A phenylalanine on a helix of the target, the ribonuclease P protein component from Gammaproteobacteria, marks a hydrophobic patch bordered by a strand and many basic side chains. The binder is a 76-residue miniprotein. All structures and outcomes here are computed predictions, and none has been checked by experiment.

Target sequence: MSRDFNREKRLLTPRQFKAVFDSPSGKLPGRNVLLLVRENGLPHPRIGLVIGKKSVKLAVERNRIKRQLRETFRLHQMELTGWDIVVISRKGLADLDSPELARQFAKLWRRLSRTPPQAASNPEQGKPAHA

Starting binder: SAWDDFLNALDNVDKSSPAAKRRVERMFKRAIKRYLKEKYGEEYIDVDEEFGEEDDDDMEFWLGGEGMTFIDWLNQ

Predicted starting complex, target first:
């Protein structure tokens, strides 16, 4: 595995945030988050996070959520190739303990990986004649 | 539009002024909050409940999941 997880693989700029909001390729509602995703045409994913301070009032909780998102994204990033991803907090996210946060984020990453950009299907079509 | 106002302010920001940078950050948050409410507020997210009033400092952005805030990004 490459140790060079450079910032451009994980960084969404403000303009890229806007592009995801404008024209998402998909909307994946979770229990306590909303994912907006957009195909990026790159050999890697990019990620951003929006957390509401009204619903997640304590800085320690916001930092805990950020840490769990970062760790689960890092572990799954190869299977998320081609996606720009914005994670948006929803009510109740801070009520989840860290194991549950990790499970919820990992579940979302797996769901997204099963919906590859431009719906690349497994092309195994019938049995070819013997060659 | 609020997004266009943000982009113009961003292009002209005095990066030596912490107050100017915070003002641009507030413009970014306002633009995004308004957009989220307009486009996703009816079906997907209660923007007022999650993020409060339009001009409040009640959103936190992490660009790139590594803990880079908007101000961190601007300072690069």
């Amino acid at each position: 595995m490459s140790r060079d997880f450079n910032r451009e693989k994980r960084l969404l700029t403000p303009r890229q945030f806007k592009a995801v909001f404008d024209s998402p390729s998909g909307k994946l509602p979770g229990r306590n988050v909303l994912l907006l995703v957009r195909e990026n045409g790159l050999p890697h994913p990019r990620i951003g996070l929006v957390i509401g301070k009204k619903s997640v009032k304590l800085a320690v909780e916001r930092n805990r959520i950020k840490r769990q998102l970062r760790e689960t994204f890092r572990l799954h990033q190869m299977e998320l190739t081609g996606w720009d991803i914005v994670v948006i907090s929803r009510k109740g996210l801070a009520d989840l303990d860290s194991p549950e946060l990790a499970r919820q984020f990992a579940k979302l990453w797996r769901r997204l990986s099963r919906t590859p950009p431009q719906a690349a299907s497994n092309p195994e079509q019938g049995k070819p004649a013997h060659a | 539009s609020a997004w266009d106002d943000f982009l113009n302010a961003l292009d002209n920001v005095d990066k030596s002024s912490p107050a100017a940078k915070r003002r641009v950050e507030r413009m970014f948050k306002r633009a995004i909050k308004r957009y989220l409410k307009e486009k996703y507020g009816e079906e997907y997210i209660d923007v007022d409940e999650e993020f409060g009033e339009e001009d409040d400092d009640d959103m936190e952005f992490w660009l790139g999941g590594e803990g880079m805030t908007f101000i961190d990004w601007l300072n690069q």

That phenylalanine is target F21. Each variant makes one or more replacements in the binder, starting from the best design so far, and is compared with that design.

## Position 58

What does D to E at position 58 do? Computed binding stays about level. This loop residue keeps its backbone hydrogen bond with target K53, and the longer side chain adds packing against that lysine without evident benefit. D58 stays.

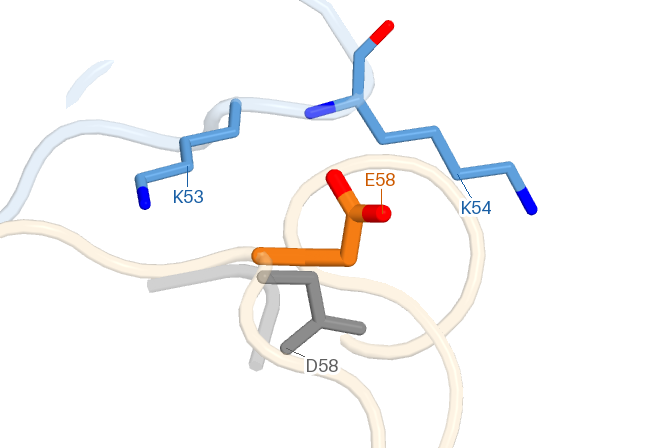
D to E at position 58, with the old side chain gray, the new one orange, and target K53 and K54 blue. The close-ups each come from a single predicted structure, whose polar contacts are dashed; the text follows the consensus of the predictions, so the two can differ.

## Position 60

How does E to Q at position 60 fare? It underperforms in silico. On the binder's strand, E60 forms salt bridges with target R62 and K66 and pairs with the backbone of I51. Neutral glutamine loses both bridges and pairs with target L49 instead, so the cost may reflect lost charge, shifted pairing or both. E60 is retained.

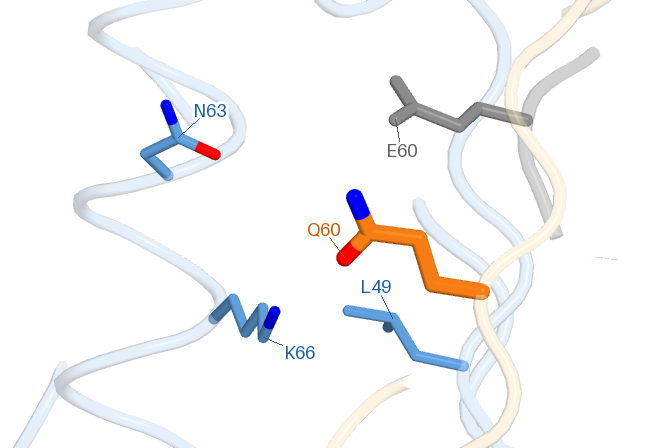
E to Q at position 60 near target L49, N63 and K66, with the old binder overlaid on the new pose.

## Positions 32 and 60

What if I to L at position 32 accompanies E to L at position 60? The variant comes out far behind in the prediction and is dropped. Beforehand, I32 in the second helix rests against target F21, while E60 meets target R62 and K66. Leucine changes the shape of one and removes the charge of the other, but the variant cannot be placed reliably, and neither replacement can be singled out.

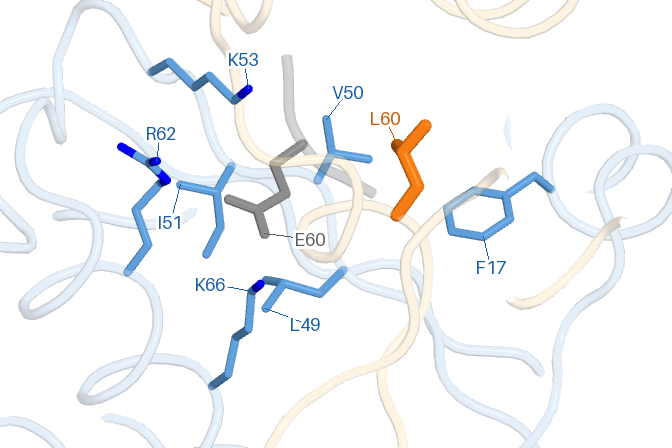
E to L at position 60, overlaid on the earlier pose near target I51, K53, R62 and K66.

## Positions 62 and 65

What follows from W to Y at position 62 with G to D at position 65? Computed binding goes up, and both replacements are carried forward. On the strand, tyrosine preserves tryptophan's backbone bond to target L49 and its packing with L49 and K66, and also reaches I51.

In the adjoining loop, where glycine made little contact, aspartate lies against target F73 and forms a salt bridge with R74. Binder E60 meanwhile loses its bridge to target K66. An acid plausibly suits this basic rim, though either replacement could account for the gain.

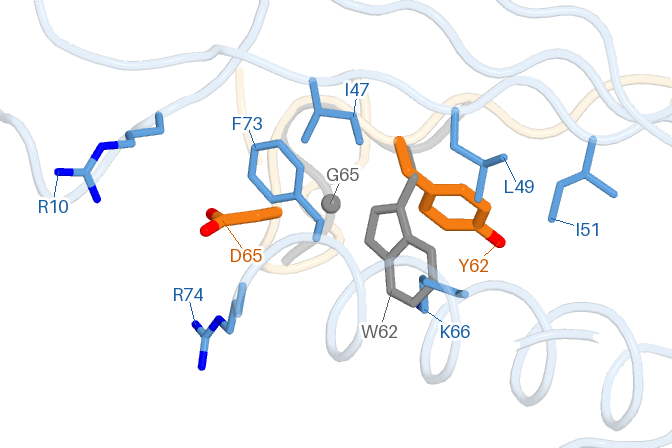
W to Y at position 62 and G to D at position 65, with target L49, I51, K66, F73 and R74.

## Position 36

Does L to M at position 36 matter? The two designs are roughly tied by the score, so leucine remains. From the second helix, methionine touches target F21 as leucine does and extends to I88. Elsewhere, binder E60 loses its salt bridge to target R62, which suggests that this bridge is not essential.

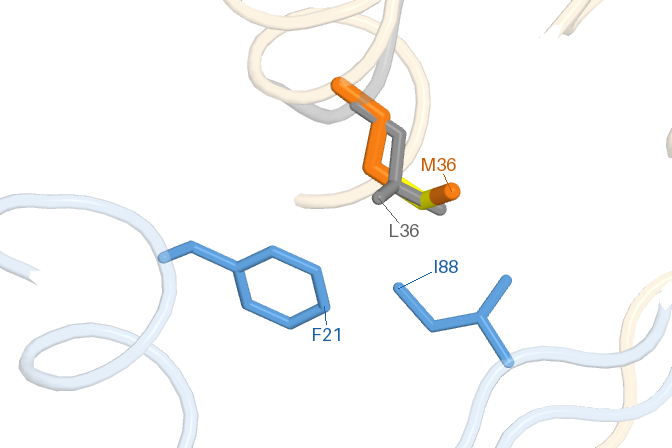
L to M at position 36, beside target F21 and I88.

## Glutamine at position 49

What happens with E to Q at position 49? Predicted binding hardly moves, and E49 is kept. The glutamate, in the third helix, forms a salt bridge with target K91, whereas glutamine only grazes K54 and K91. That charge pair appears to contribute little.

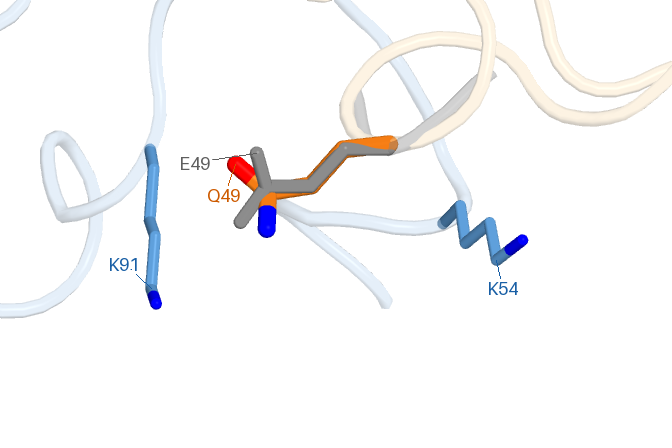
E to Q at position 49, near target K54 and K91.

## Position 32

How does D in place of I, the replacement I to D at position 32, compare? Computed binding drops sharply, so isoleucine stays. No dependable model of the new complex emerges. Since isoleucine lies against target F21, the likely problem is a charge in a hydrophobic spot, where shedding water is costly.

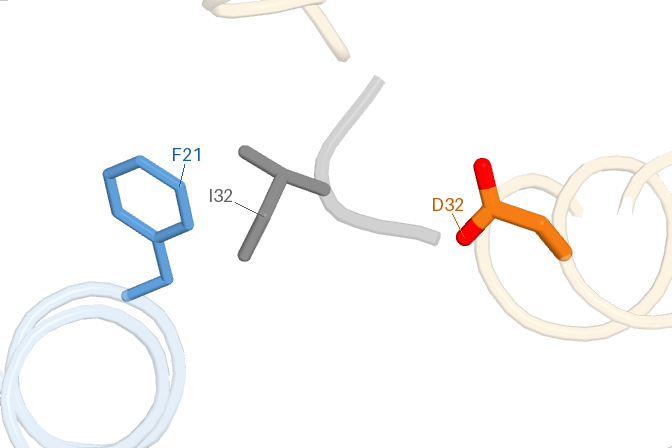
I to D at position 32, overlaid on the earlier pose beside target F21.

## Positions 63 and 64

What comes of L to K at position 63 plus G to Q at position 64? The pair is far inferior by the score and is set aside. L63 on the strand nestles against target L12 and F17, and G64 in the loop bonds to the backbone of target I47. A charge in that patch or extra bulk at the strand's end could disturb the fit, but the new arrangement is too uncertain to tell.

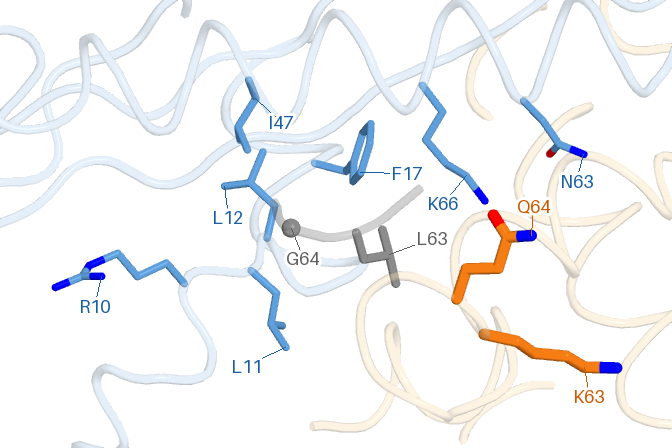
L to K at position 63 and G to Q at position 64, overlaid on the earlier pose near target L12, F17 and I47.

## Position 61

Where does F to V at position 61 lead? This variant outperforms in silico and becomes the best design so far. Valine contacts target F17 and V50, just as phenylalanine does. Around it, binder W3 gains target F21 while binder Y40 stops packing there, and binder D11 forms a salt bridge with target R15. Valine favors strands, and its smaller size may let the helices settle differently.

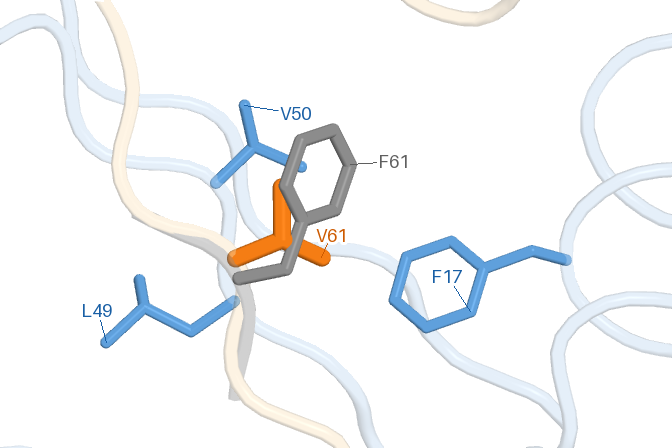
F to V at position 61, with target F17, L49 and V50.

## Position 64

What does G to Q at position 64 do alone? It is expected to hurt, and glycine is retained. Glutamine reaches target R7 and R10 but gives up the backbone hydrogen bond with I47. Glycine's flexibility probably allows that bond, and the new contacts do not seem to compensate.

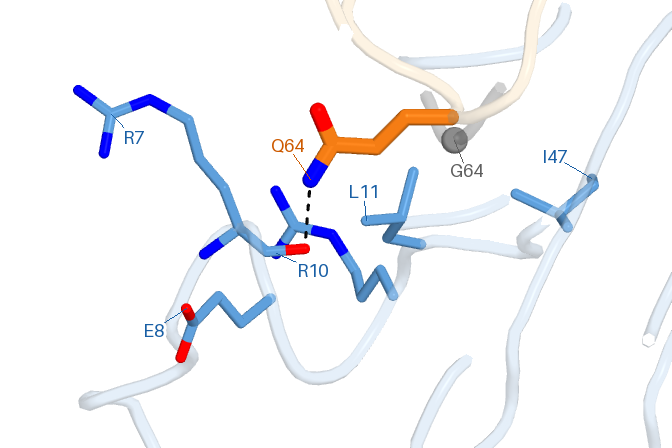
G to Q at position 64, near target R7, R10 and I47.

## Position 57

Does D to E at position 57 shift the prediction? The result is essentially even, and D57 stays. This loop position trades a salt bridge with target K53 for a hydrogen bond from its backbone to the same residue. Either contact appears adequate.

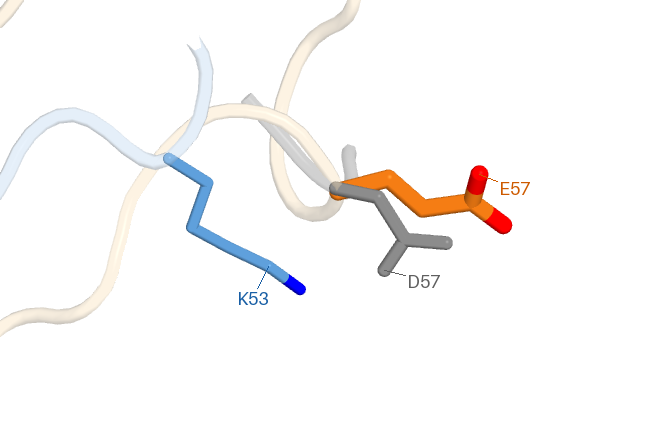
D to E at position 57, beside target K53.

## Position 35

What is the effect of Y to S at position 35? The variant comes out ahead in the prediction, and serine is carried forward. Tyrosine, in the second helix, leans on target F21 and D22 and hydrogen-bonds to D22, while serine keeps only the F21 contact.

Binder W3 now touches target F17, binder L63 touches target L12, and binder E50 gains a backbone bond with target K54. Removing the ring may allow a closer fit elsewhere, since the local contacts alone do not explain the gain.

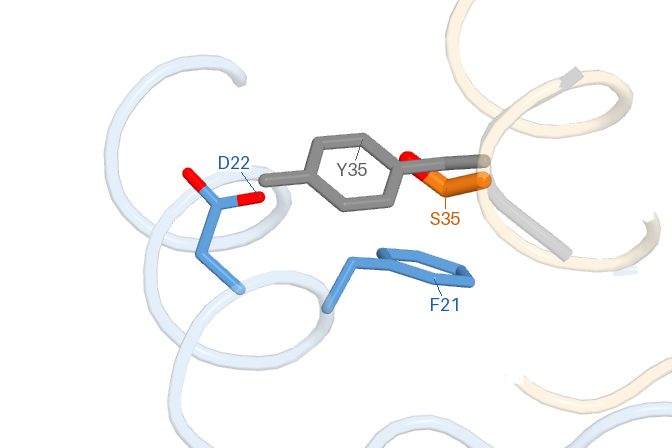
Y to S at position 35, with target F21 and D22.

## Aspartate at position 49

How about E to D at position 49? Computed binding is about unchanged, so glutamate remains. The shorter acid loses the salt bridge and packing with target K91 and merely brushes the surface. As with glutamine, the bridge looks dispensable.

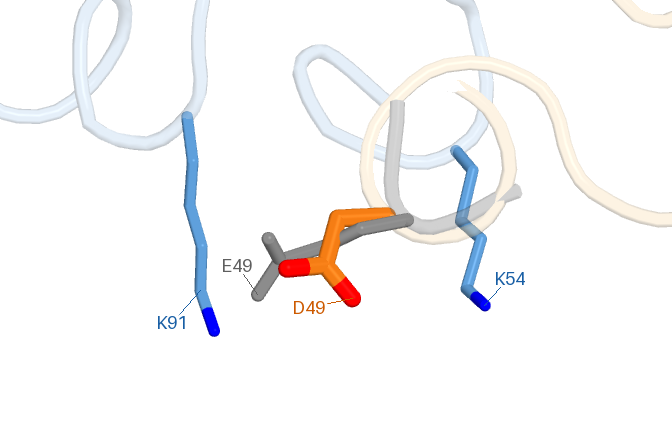
E to D at position 49, near target K54 and K91.

## Positions 11 and 28

How do D to N at position 11 and F to K at position 28 perform together? They underperform in silico by a wide margin, and neither is kept. D11 in the first helix pairs with target R15, and F28 in the second covers target P14 and F17. The variant removes an acid from the former site and brings a charge to the nonpolar latter one. Either could be responsible, and there is no trustworthy structure to consult.

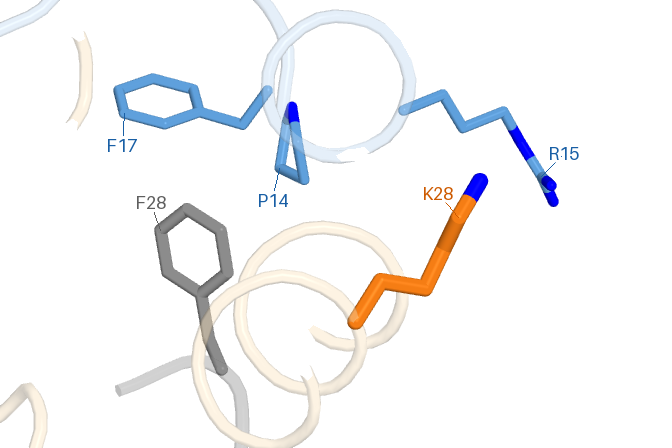
F to K at position 28, overlaid on the earlier pose near target P14, R15 and F17.

## Position 66

What does a charge reversal, E to K at position 66, produce? It is roughly neutral by the score, and E66 stays. Glutamate touches target R7 and bridges to R10, whereas lysine sits near the like charges of R70 and R74. Binder D65 also loses a bridge to target R10. These contacts do not explain the tolerance, though the loop may be flexible enough to adapt.

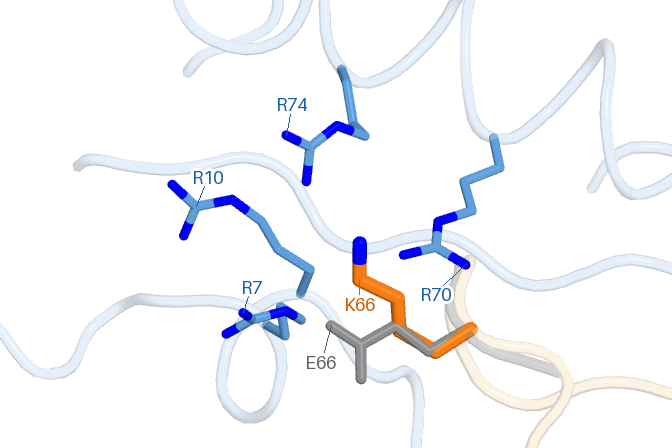
E to K at position 66, with target R7, R10, R70 and R74.

## Position 68

Does M to I at position 68 alter anything? The prediction is much the same, so methionine is kept. It lies against target L11, which the shorter, branched isoleucine scarcely reaches. This loop contact seems to carry little weight.

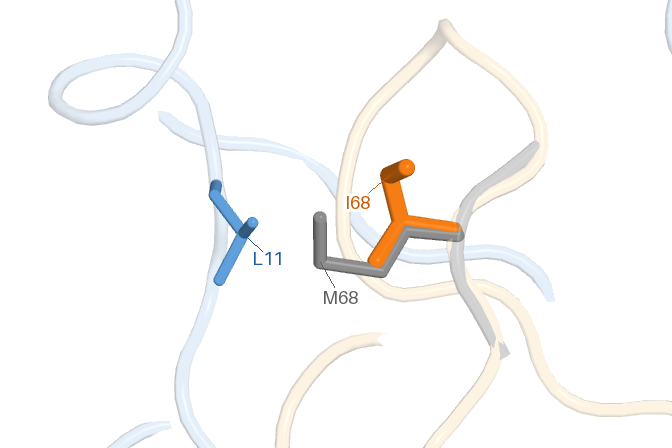
M to I at position 68, beside target L11.

## What the predictions favor

The best design overall combines W to Y at position 62, G to D at position 65, F to V at position 61 and Y to S at position 35. It is far superior to the start by the score, and its interface is modelled with confidence.

Final binder: SAWDDFLNALDNVDKSSPAAKRRVERMFKRAIKRSLKEKYGEEYIDVDEEFGEEDDDDMEVYLGDEGMTFIDWLNQ

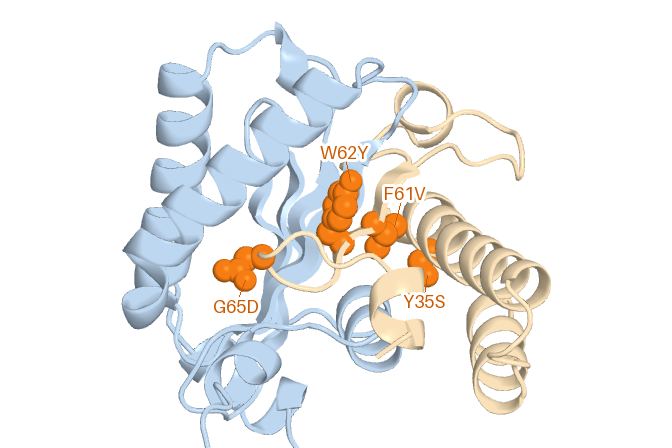
The final complex, with the target pale blue, the binder pale orange and side chains that differ from the start as orange spheres.

The predictions favor a binder whose backbone at positions 60, 62 and 64 pairs with target I51, L49 and I47, with glutamate preferred at 60 and glycine at 64. Nonpolar binder residues F28, I32, V61 and L63 cover the patch formed by target P14, F17, F21 and V50. Smaller side chains do better than the original aromatics at 35 and 61, and Y62 with D65 is favored as a pair.

Binder positions 36, 49, 57, 58, 66 and 68 tolerate the replacements tried, even some that remove salt bridges. The predictions argue against an acid at 32 and glutamine at 60 or 64. Lysine at 28 or 63 also looks risky, although each appears only alongside another replacement.